# Mutating a nanobody against a UPF0033 domain-containing protein

A phenylalanine stood out on the surface of the target, a UPF0033 domain-containing protein. It sat at the start of a helix, with a proline and two valines forming a hydrophobic patch bordered by charged and polar residues.

Target sequence: MTHHLQVLGYVCPFPVVEAEKAMANLAPGDELVIDFDCTQATESLPRWAMQHGYRVTAFEQTGDAQWRIRIQKAS

Starting nanobody: EVQLVESGGGLVQAGGSLRLFCAASGFTSSIRFTAWLRQAPGKRREWVAMILSSGFTLYADSVKDRFTISRDNAKNTVSLQMNSLKPEDTAIYFCAALAEVTGRGSPAFAHWGQGTQVTVSS

The two are predicted to dock like this:
Amino acid sequence: MTHHLQVLGYVCPFPVVEAEKAMANLAPGDELVIDFDCTQATESLPRWAMQHGYRVTAFEQTGDAQWRIRIQKAS
Amino acid sequence: EVQLVESGGGLVQAGGSLRLFCAASGFTSSIRFTAWLRQAPGKRREWVAMILSSGFTLYADSVKDRFTISRDNAKNTVSLQMNSLKPEDTAIYFCAALAEVTGRGSPAFAHWGQGTQVTVSS
């Protein structure tokens, strides 16, 4: 299952907070897609995923100062 | 409800170090993360450091590599080690926690301590 998290407009520490909340509700193998515009989260979201053993399956810039990352919950 | 109490503030010379403590009590199982914020005179409260329930840490760029947030589960405390302090770090430091956020825009902290003063003299 693919779940979408929209955190555009969130100040920099909170995209990771919301990602952790959302991932806790997912089953192993599910994918979380996150849209964010906090530049710090371009570093913190991949680092957070790696520390939890999640897999970053895509990471792209979708606009001026706007990004999308896809993270799969490990099975 | 969750209660937060800060301690460890004081006066320190530039280049010095200080360690702040945040003791949590009450219904702490609802806490998703604990953060330190600070407010200098005449400025808005700003986020400084955060530790999530998973142990993941985040820092504001202005304090990265100088401050370290950590959690002691045995003492039910979160601490902030502040090294290489600068006069611009002078502020009231608040411990805050967020349990749930509802509504639009930036999330808000739901529980706050009363703050502890840190003064860095040049």

All structures and outcomes were computed rather than measured, with each mutant judged by how a model rated its predicted interface. Numbering ran sequentially along each chain.

In the starting model, binder Phe33 (CDR1), Pro107 and Phe109 (CDR3) surrounded that phenylalanine, target Phe14, while framework Trp47 lay against target Pro13 and Gln40. CDR2 rested Phe56 among target Val16, Arg47, Trp48 and Gln51, and formed hydrogen bonds to target Glu20, Gln40 and Arg47.

## 1. F33M, L98H

Binder Phe33 touched target Phe14 and Val17, while Leu98 in CDR3 had no steady partner. Predicted affinity rose, and this mutant became the current lead.

Met33 kept both contacts, and His98 met target Phe14 and hydrogen-bonded to Lys21. Binder Trp47 also gained packing and a backbone bond at target Cys12, and binder Phe56 reached target Ser44. Histidine plausibly suited the boundary between hydrophobic and charged surface, though neither mutation was tested alone.

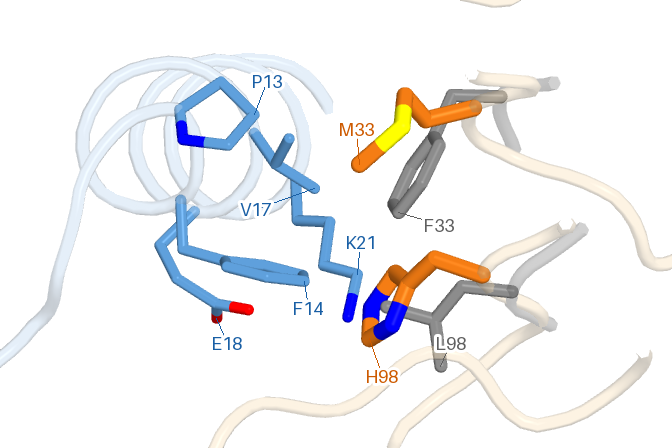
F33M and L98H near target Phe14, Val17 and Lys21, with old side chains gray, new ones orange and target residues blue. Throughout, dashed lines are the polar contacts of just the one model drawn; only those that persist from model to model count as bonds in the text.

## 2. S54L, T57S, T102S

In CDR2, Ser54 hydrogen-bonded to target Glu20, and the Thr57 backbone to target Arg47. Thr102 in CDR3 made no lasting contact. The mutant scored below the current lead.

Ser57 kept the backbone bond and Ser102 stayed unengaged, but Leu54 only grazed target Glu20 and His52. Removing a hydroxyl beside a carboxylate was a likely cost.

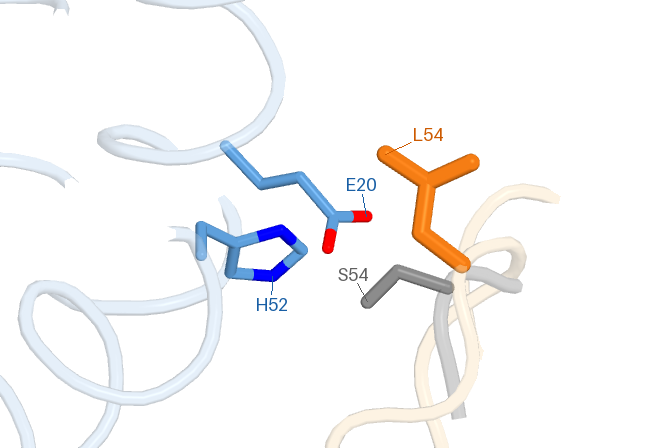
S54L beside target Glu20 and His52.

## 3. R32D, F56I, P107E

Arg32 in CDR1 had no steady contact at this stage. Binder Phe56 lay against target Val16, Ser44, Arg47 and Trp48, and binder Pro107 against target Tyr10 and Phe14. Predicted affinity fell sharply.

No reliable complex emerged. Losing an aromatic ring and putting a charge against the target's own rings could each have contributed.

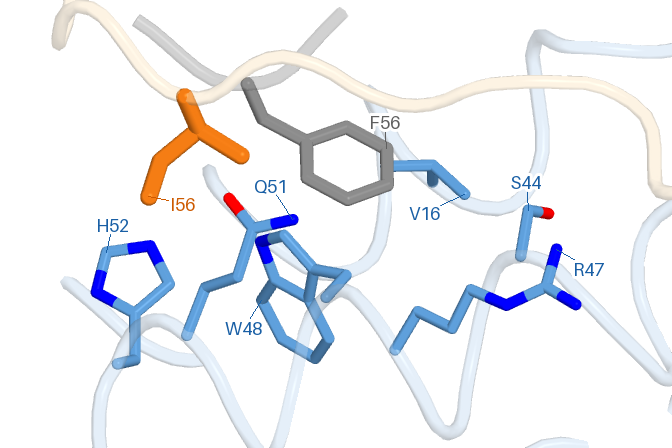
F56I among target Val16, Arg47 and Trp48.

## 4. S54N, F56W, G105I

Binder Ser54 bonded to target Glu20, Phe56 of CDR2 sat between the target's helices, and Gly105 of CDR3 brushed target Tyr10. The combination was predicted to diminish binding greatly.

The nanobody's placement became uncertain. Tryptophan may have been too bulky, but its effect could not be separated from the others.

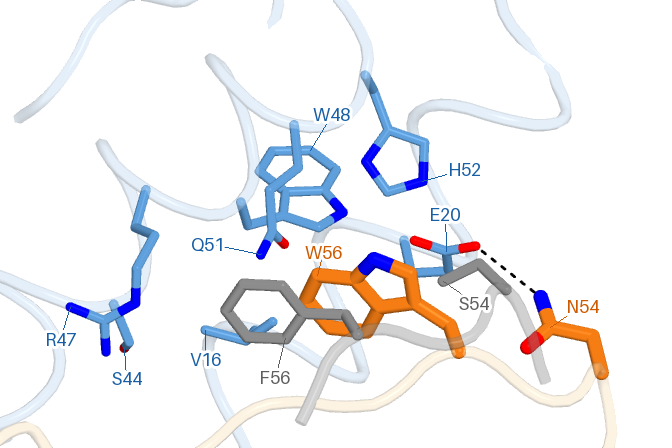
F56W and S54N near target Glu20, Trp48 and His52.

## 5. G55Q, F56L

In CDR2, Gly55 skimmed target Gln51, next to where Phe56 met target Val16 and Trp48. This pair scored far below the current lead.

The model settled on no trustworthy arrangement. Leucine lacks a flat aromatic face, and glutamine may have strained a turn suited to glycine.

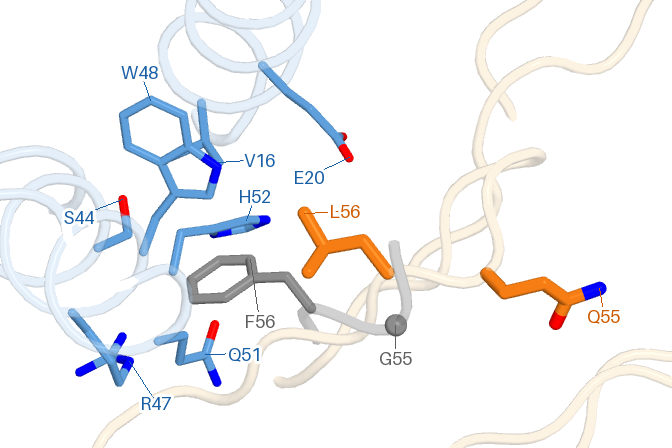
F56L and G55Q near target Val16, Trp48 and Gln51.

## 6. M33W, L52Y, G105V

Binder Met33 covered target Phe14 and Val17, binder Leu52 met target Val17 and Glu20, and binder Gly105 just reached target Tyr10. A steep fall in predicted affinity followed.

No dependable contacts could be read. All three residues grew, suggesting crowding at the interface.

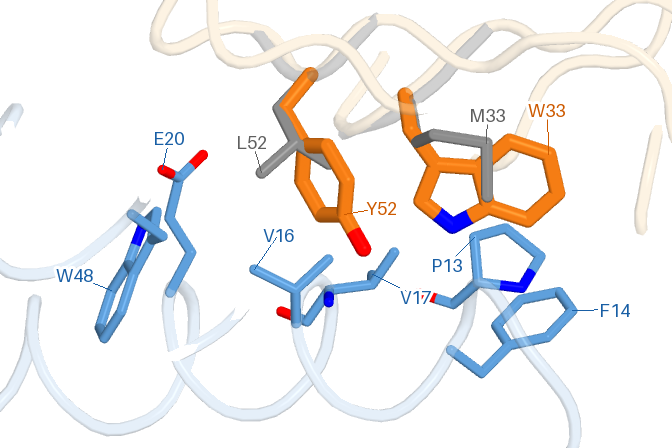
L52Y and M33W laid onto the earlier design's pose, near target Phe14, Val17 and Glu20.

## 7. T57Y

Binder Thr57 held target Arg47 through a backbone hydrogen bond. With tyrosine, predicted affinity fell.

That bond survived, but binder Trp47 lost its packing and hydrogen bond with target Cys12. The local contacts did not explain this; threonine's branched side chain may have helped shape the strand.

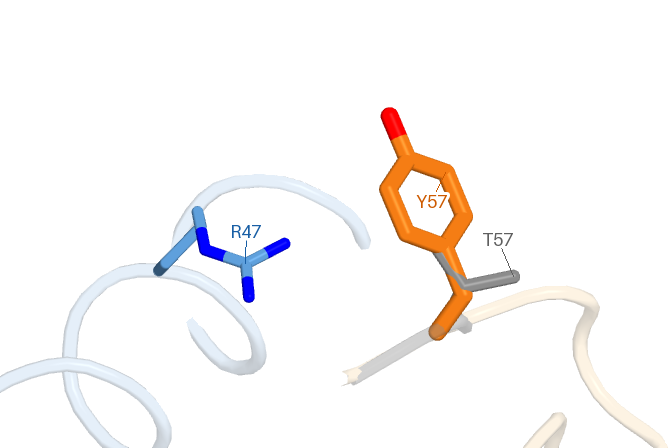
T57Y beside target Arg47.

## 8. L52N, G105Y, P107V

Binder Leu52 rested on target Val17 and Glu20. In CDR3, Gly105 grazed target Tyr10, and Pro107 lay against target Tyr10 and Phe14. The mutant scored far below the current lead.

Its docking was unresolved. Possible causes included a polar amide beside target Val17 and the loss of proline's rigid ring.

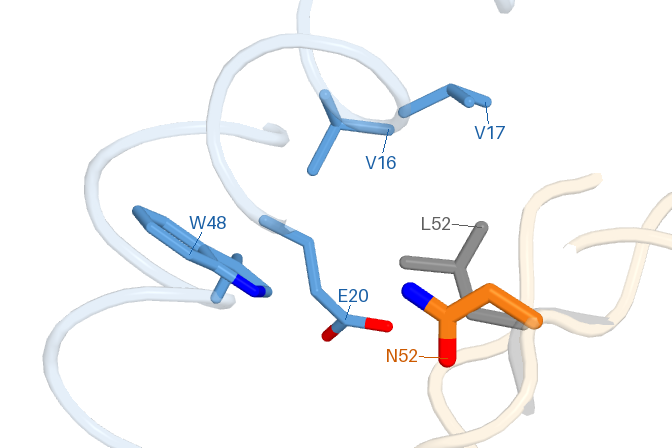
L52N laid onto the earlier design's pose, near target Val17 and Glu20.

## 9. R32V, F56E

Binder Arg32 lacked a regular partner, whereas Phe56 nestled among target Val16, Ser44, Arg47 and Trp48. These mutations were predicted to diminish binding severely.

The model offered no credible placement. Glutamate might have paired with target Arg47, but burying its charge beside valine and tryptophan probably cost more.

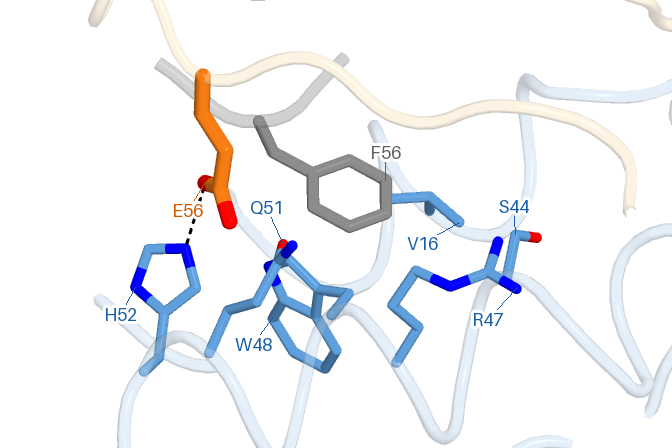
F56E among target Val16, Arg47 and Trp48.

## 10. F109Y

Phe109 in CDR3 leaned on target Phe14. Predicted affinity rose sharply, making this mutant the current lead.

Tyr109 kept the ring contact and gained no hydrogen bond to the target, while binder Trp47 lost its bond to the target Cys12 backbone. The contacts therefore left the gain unexplained. The hydroxyl may have steadied CDR3 or suited a partly exposed position.

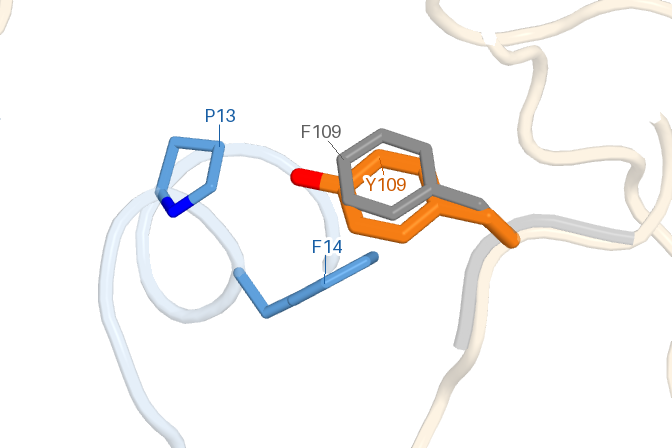
F109Y beside target Pro13 and Phe14.

## 11. A99V

Ala99 in CDR3 made no steady contact with the target. The valine mutant scored far below the current lead.

Val99 was equally unengaged. Binder Ser106 gained target Tyr10, but binder Phe56 left target Ser44, and the hydrogen bonds from binder His98 and Thr57 to target Lys21 and Arg47 disappeared. Extra bulk probably shifted the loop and, with it, the interface.

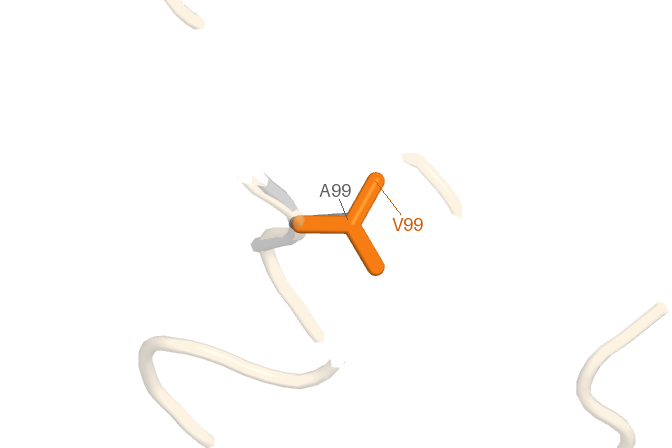
A99V with the old binder laid onto the new pose and no target residue close enough to draw.

## 12. S54G

Binder Ser54 hydrogen-bonded to target Glu20. Removing its side chain was predicted to diminish binding.

Gly54 hardly reached the glutamate. Since this mutation came alone, it supported the idea that serine's hydrogen bond was useful, although added flexibility could also have mattered.

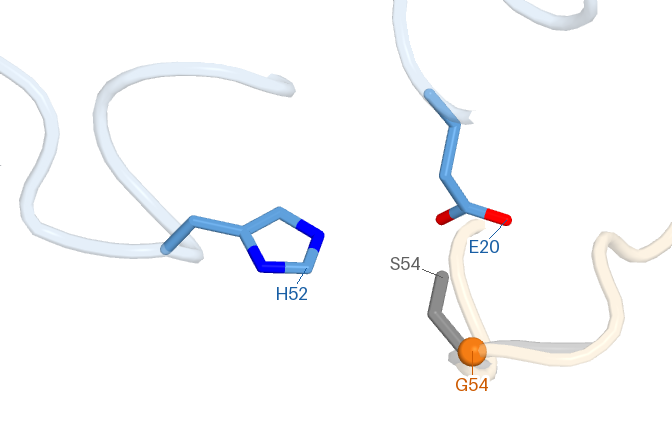
S54G beside target Glu20 and His52.

## 13. T57N, Y59L, Y109L

The backbones of binder Thr57 and Tyr59 bonded to target Arg47 and Gln40, and binder Tyr109 touched target Phe14. Predicted affinity fell steeply.

The complex was too uncertain to interpret. Losing the ring at binder position 109 was a reasonable suspect, given its sensitivity to a single hydroxyl, but CDR2 had changed too.

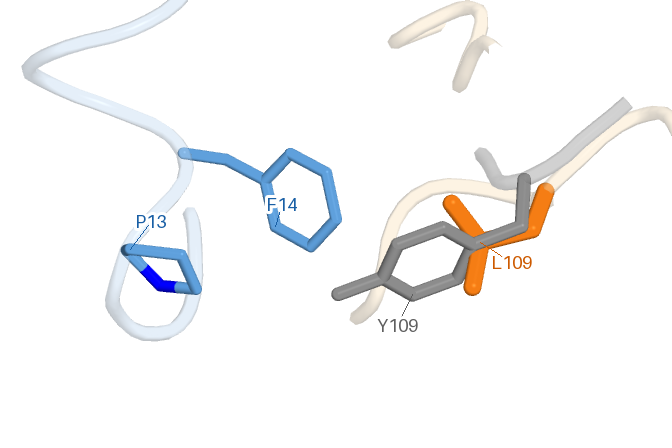
Y109L beside target Pro13 and Phe14.

## 14. F56Y, Y59S, S106I

Binder Phe56 contacted target Val16, Ser44, Arg47, Trp48 and Gln51. Binder Tyr59 bonded to target Gln40, and Ser106 in CDR3 brushed target Tyr10. The result scored below the current lead.

Tyr56 now lay against target Trp48 and His52 and hydrogen-bonded to Gln51, while Ile106 met target Tyr10. The backbone bond to target Arg47 passed from binder Thr57 to Ser59, and binder Leu58 left target Pro13. CDR2 seemed to have slid, perhaps trading buried packing for more peripheral contacts.

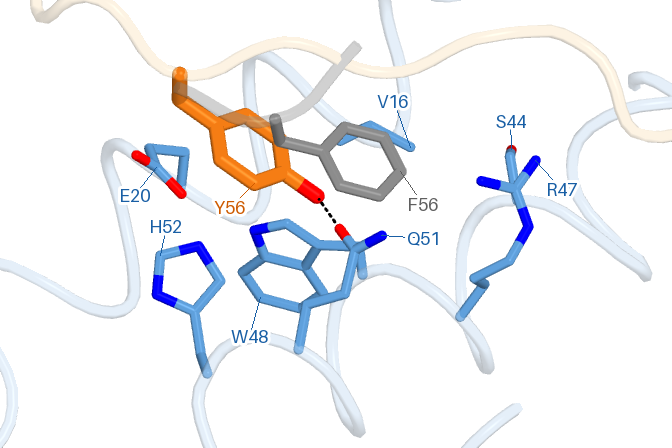
F56Y near target Trp48, Gln51 and His52.

## 15. Y59N

Binder Tyr59 engaged target Gln40 through its backbone. Predicted affinity was essentially unchanged, and the current lead stayed.

Asn59 preserved the bond. Binder Arg32 gained target Lys21, while binder Leu58 lost target Pro13. The tyrosine ring appeared dispensable, as was plausible for a backbone contact.

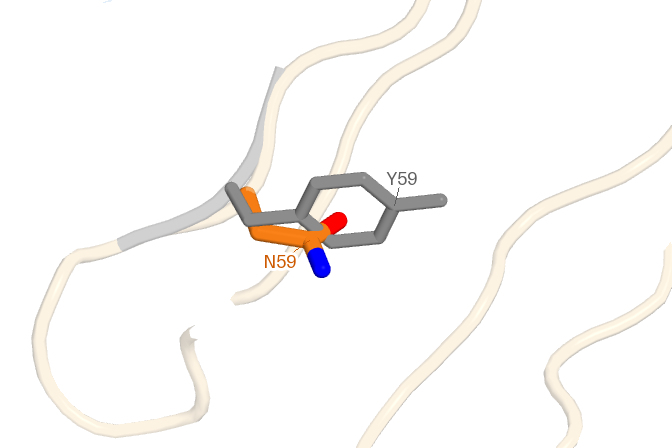
Y59N, with no target residue near enough to draw.

## 16. G55R, L58I

In CDR2, Gly55 skimmed target Gln51, and Leu58 pressed against target Pro13, Gln40 and Ser44. Together the mutations were predicted to diminish binding greatly.

Arg55 found no steady partner, Ile58 exchanged target Pro13 for Val16, and binder Tyr59 lost its bond to target Gln40. Either isoleucine's branching near the backbone or the loss of glycine could have distorted CDR2.

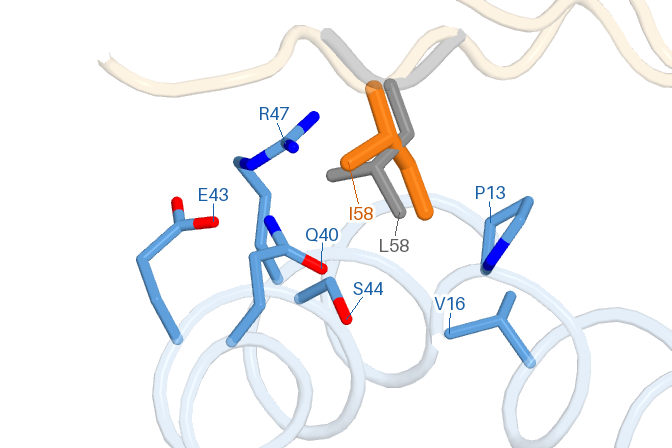
L58I among target Pro13, Val16, Gln40 and Ser44.

## 17. T28I, S53K, A108G

Thr28 in CDR1 had no lasting contact, Ser53 in CDR2 grazed target Glu20, and Ala108 in CDR3 lightly touched target Phe14. The mutant scored above the current lead and replaced it.

Lys53 hydrogen-bonded to target Glu20 through its backbone, while Ile28 and Gly108 added no contacts. That bond, and a positive charge near the glutamate, may have helped, though no mutation was isolated.

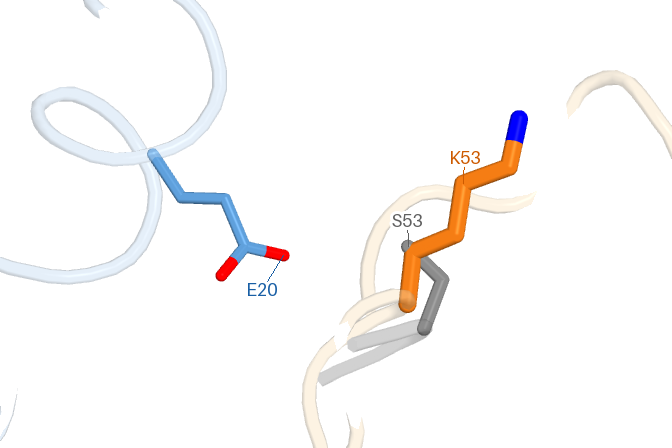
S53K beside target Glu20.

## 18. A99V

Binder Ala99, still without a steady target contact, was mutated in the updated lead. Predicted affinity again fell sharply.

Val99 found no partner, yet binder Met33 traded target Val17 for Pro13, and binder Phe56 and Leu58 gained target His52 and Val16. Binder Trp47 left target Gln40, and the binder Ser54 backbone released target Glu20. Such scattered changes again suggested that alanine supported the nanobody's shape.

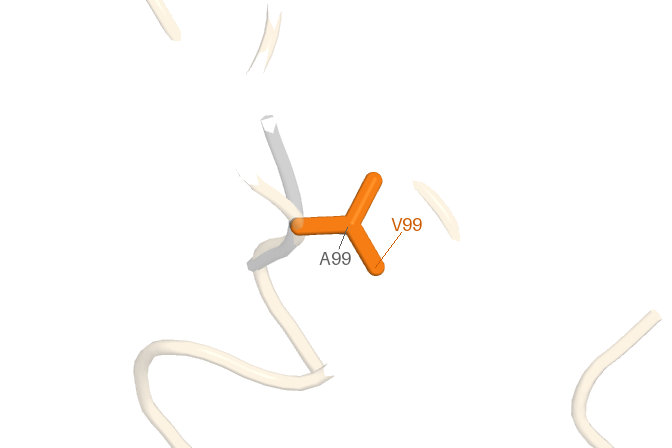
A99V with the old binder overlaid on the new pose and no target residue within drawing range.

## 19. H98L, G108A

Both mutations restored starting residues. Binder His98 touched target Phe14 and Val17 and bonded to Lys21, while binder Gly108 brushed target Phe14. The mutant scored far below the current lead.

Leu98 retained only target Phe14, and Ala108 remained marginal. This pointed to histidine's contacts as the likelier loss, consistent with the first mutant, without excluding a role for glycine.

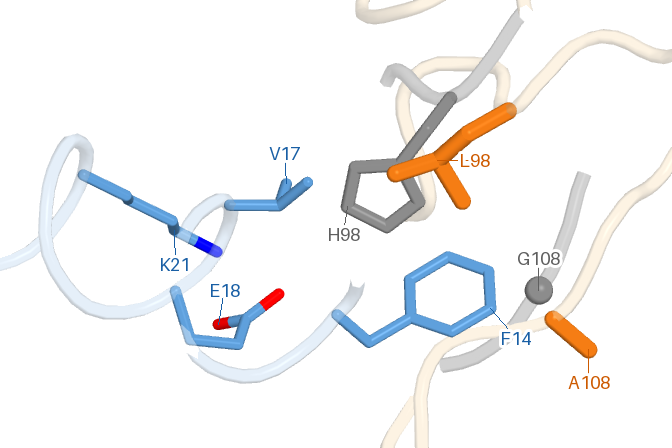
H98L and G108A near target Phe14, Val17 and Lys21.

## The final design

Mutant 17 was the best overall, carrying T28I, F33M, S53K, L98H, A108G and F109Y. It scored far above the starting nanobody, with a confidently predicted interface.

Final sequence: EVQLVESGGGLVQAGGSLRLFCAASGFISSIRMTAWLRQAPGKRREWVAMILKSGFTLYADSVKDRFTISRDNAKNTVSLQMNSLKPEDTAIYFCAAHAEVTGRGSPGYAHWGQGTQVTVSS

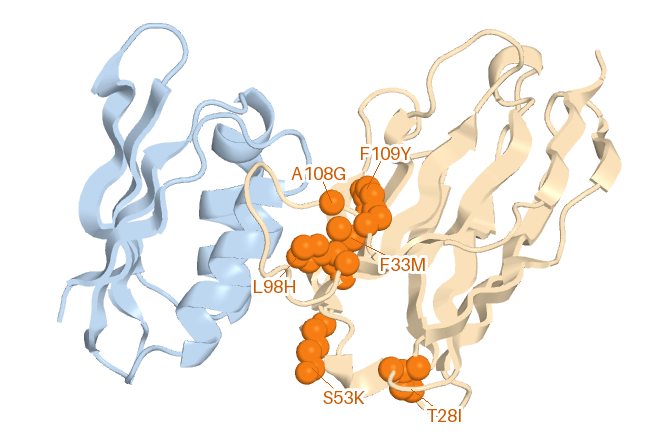
The final complex, with the target pale blue, the binder pale orange and side chains differing from the start as orange spheres.

## What the predictions favored

Around target Phe14, the predictions favored a collar of binder Met33, His98, Pro107 and Tyr109. Tyrosine at 109 gave the only gain traced to a single mutation. Histidine at 98 appeared to suit its site by combining a flat ring with a hydrogen bond to target Lys21.

In CDR2, they favored hydrophobic Leu52, Phe56 and Leu58, with framework Trp47 alongside at target Pro13. Every mutant replacing binder Phe56 scored lower, the tyrosine version least severely, though all carried other mutations. Target Glu20 was best served by hydrogen bonds from a small, polar Ser54 and the Lys53 backbone. Binder positions 57 and 59 bonded through their backbones, with threonine preferred at 57 and asparagine tolerated at 59.

The predictions argued against enlarging binder Ala99 to valine, even though it had no steady target contact, and against removing the Ser54 side chain. More tentatively, since these mutations came in combinations, they disfavored acidic residues on the hydrophobic surfaces and larger residues in place of binder Gly55 or Gly105.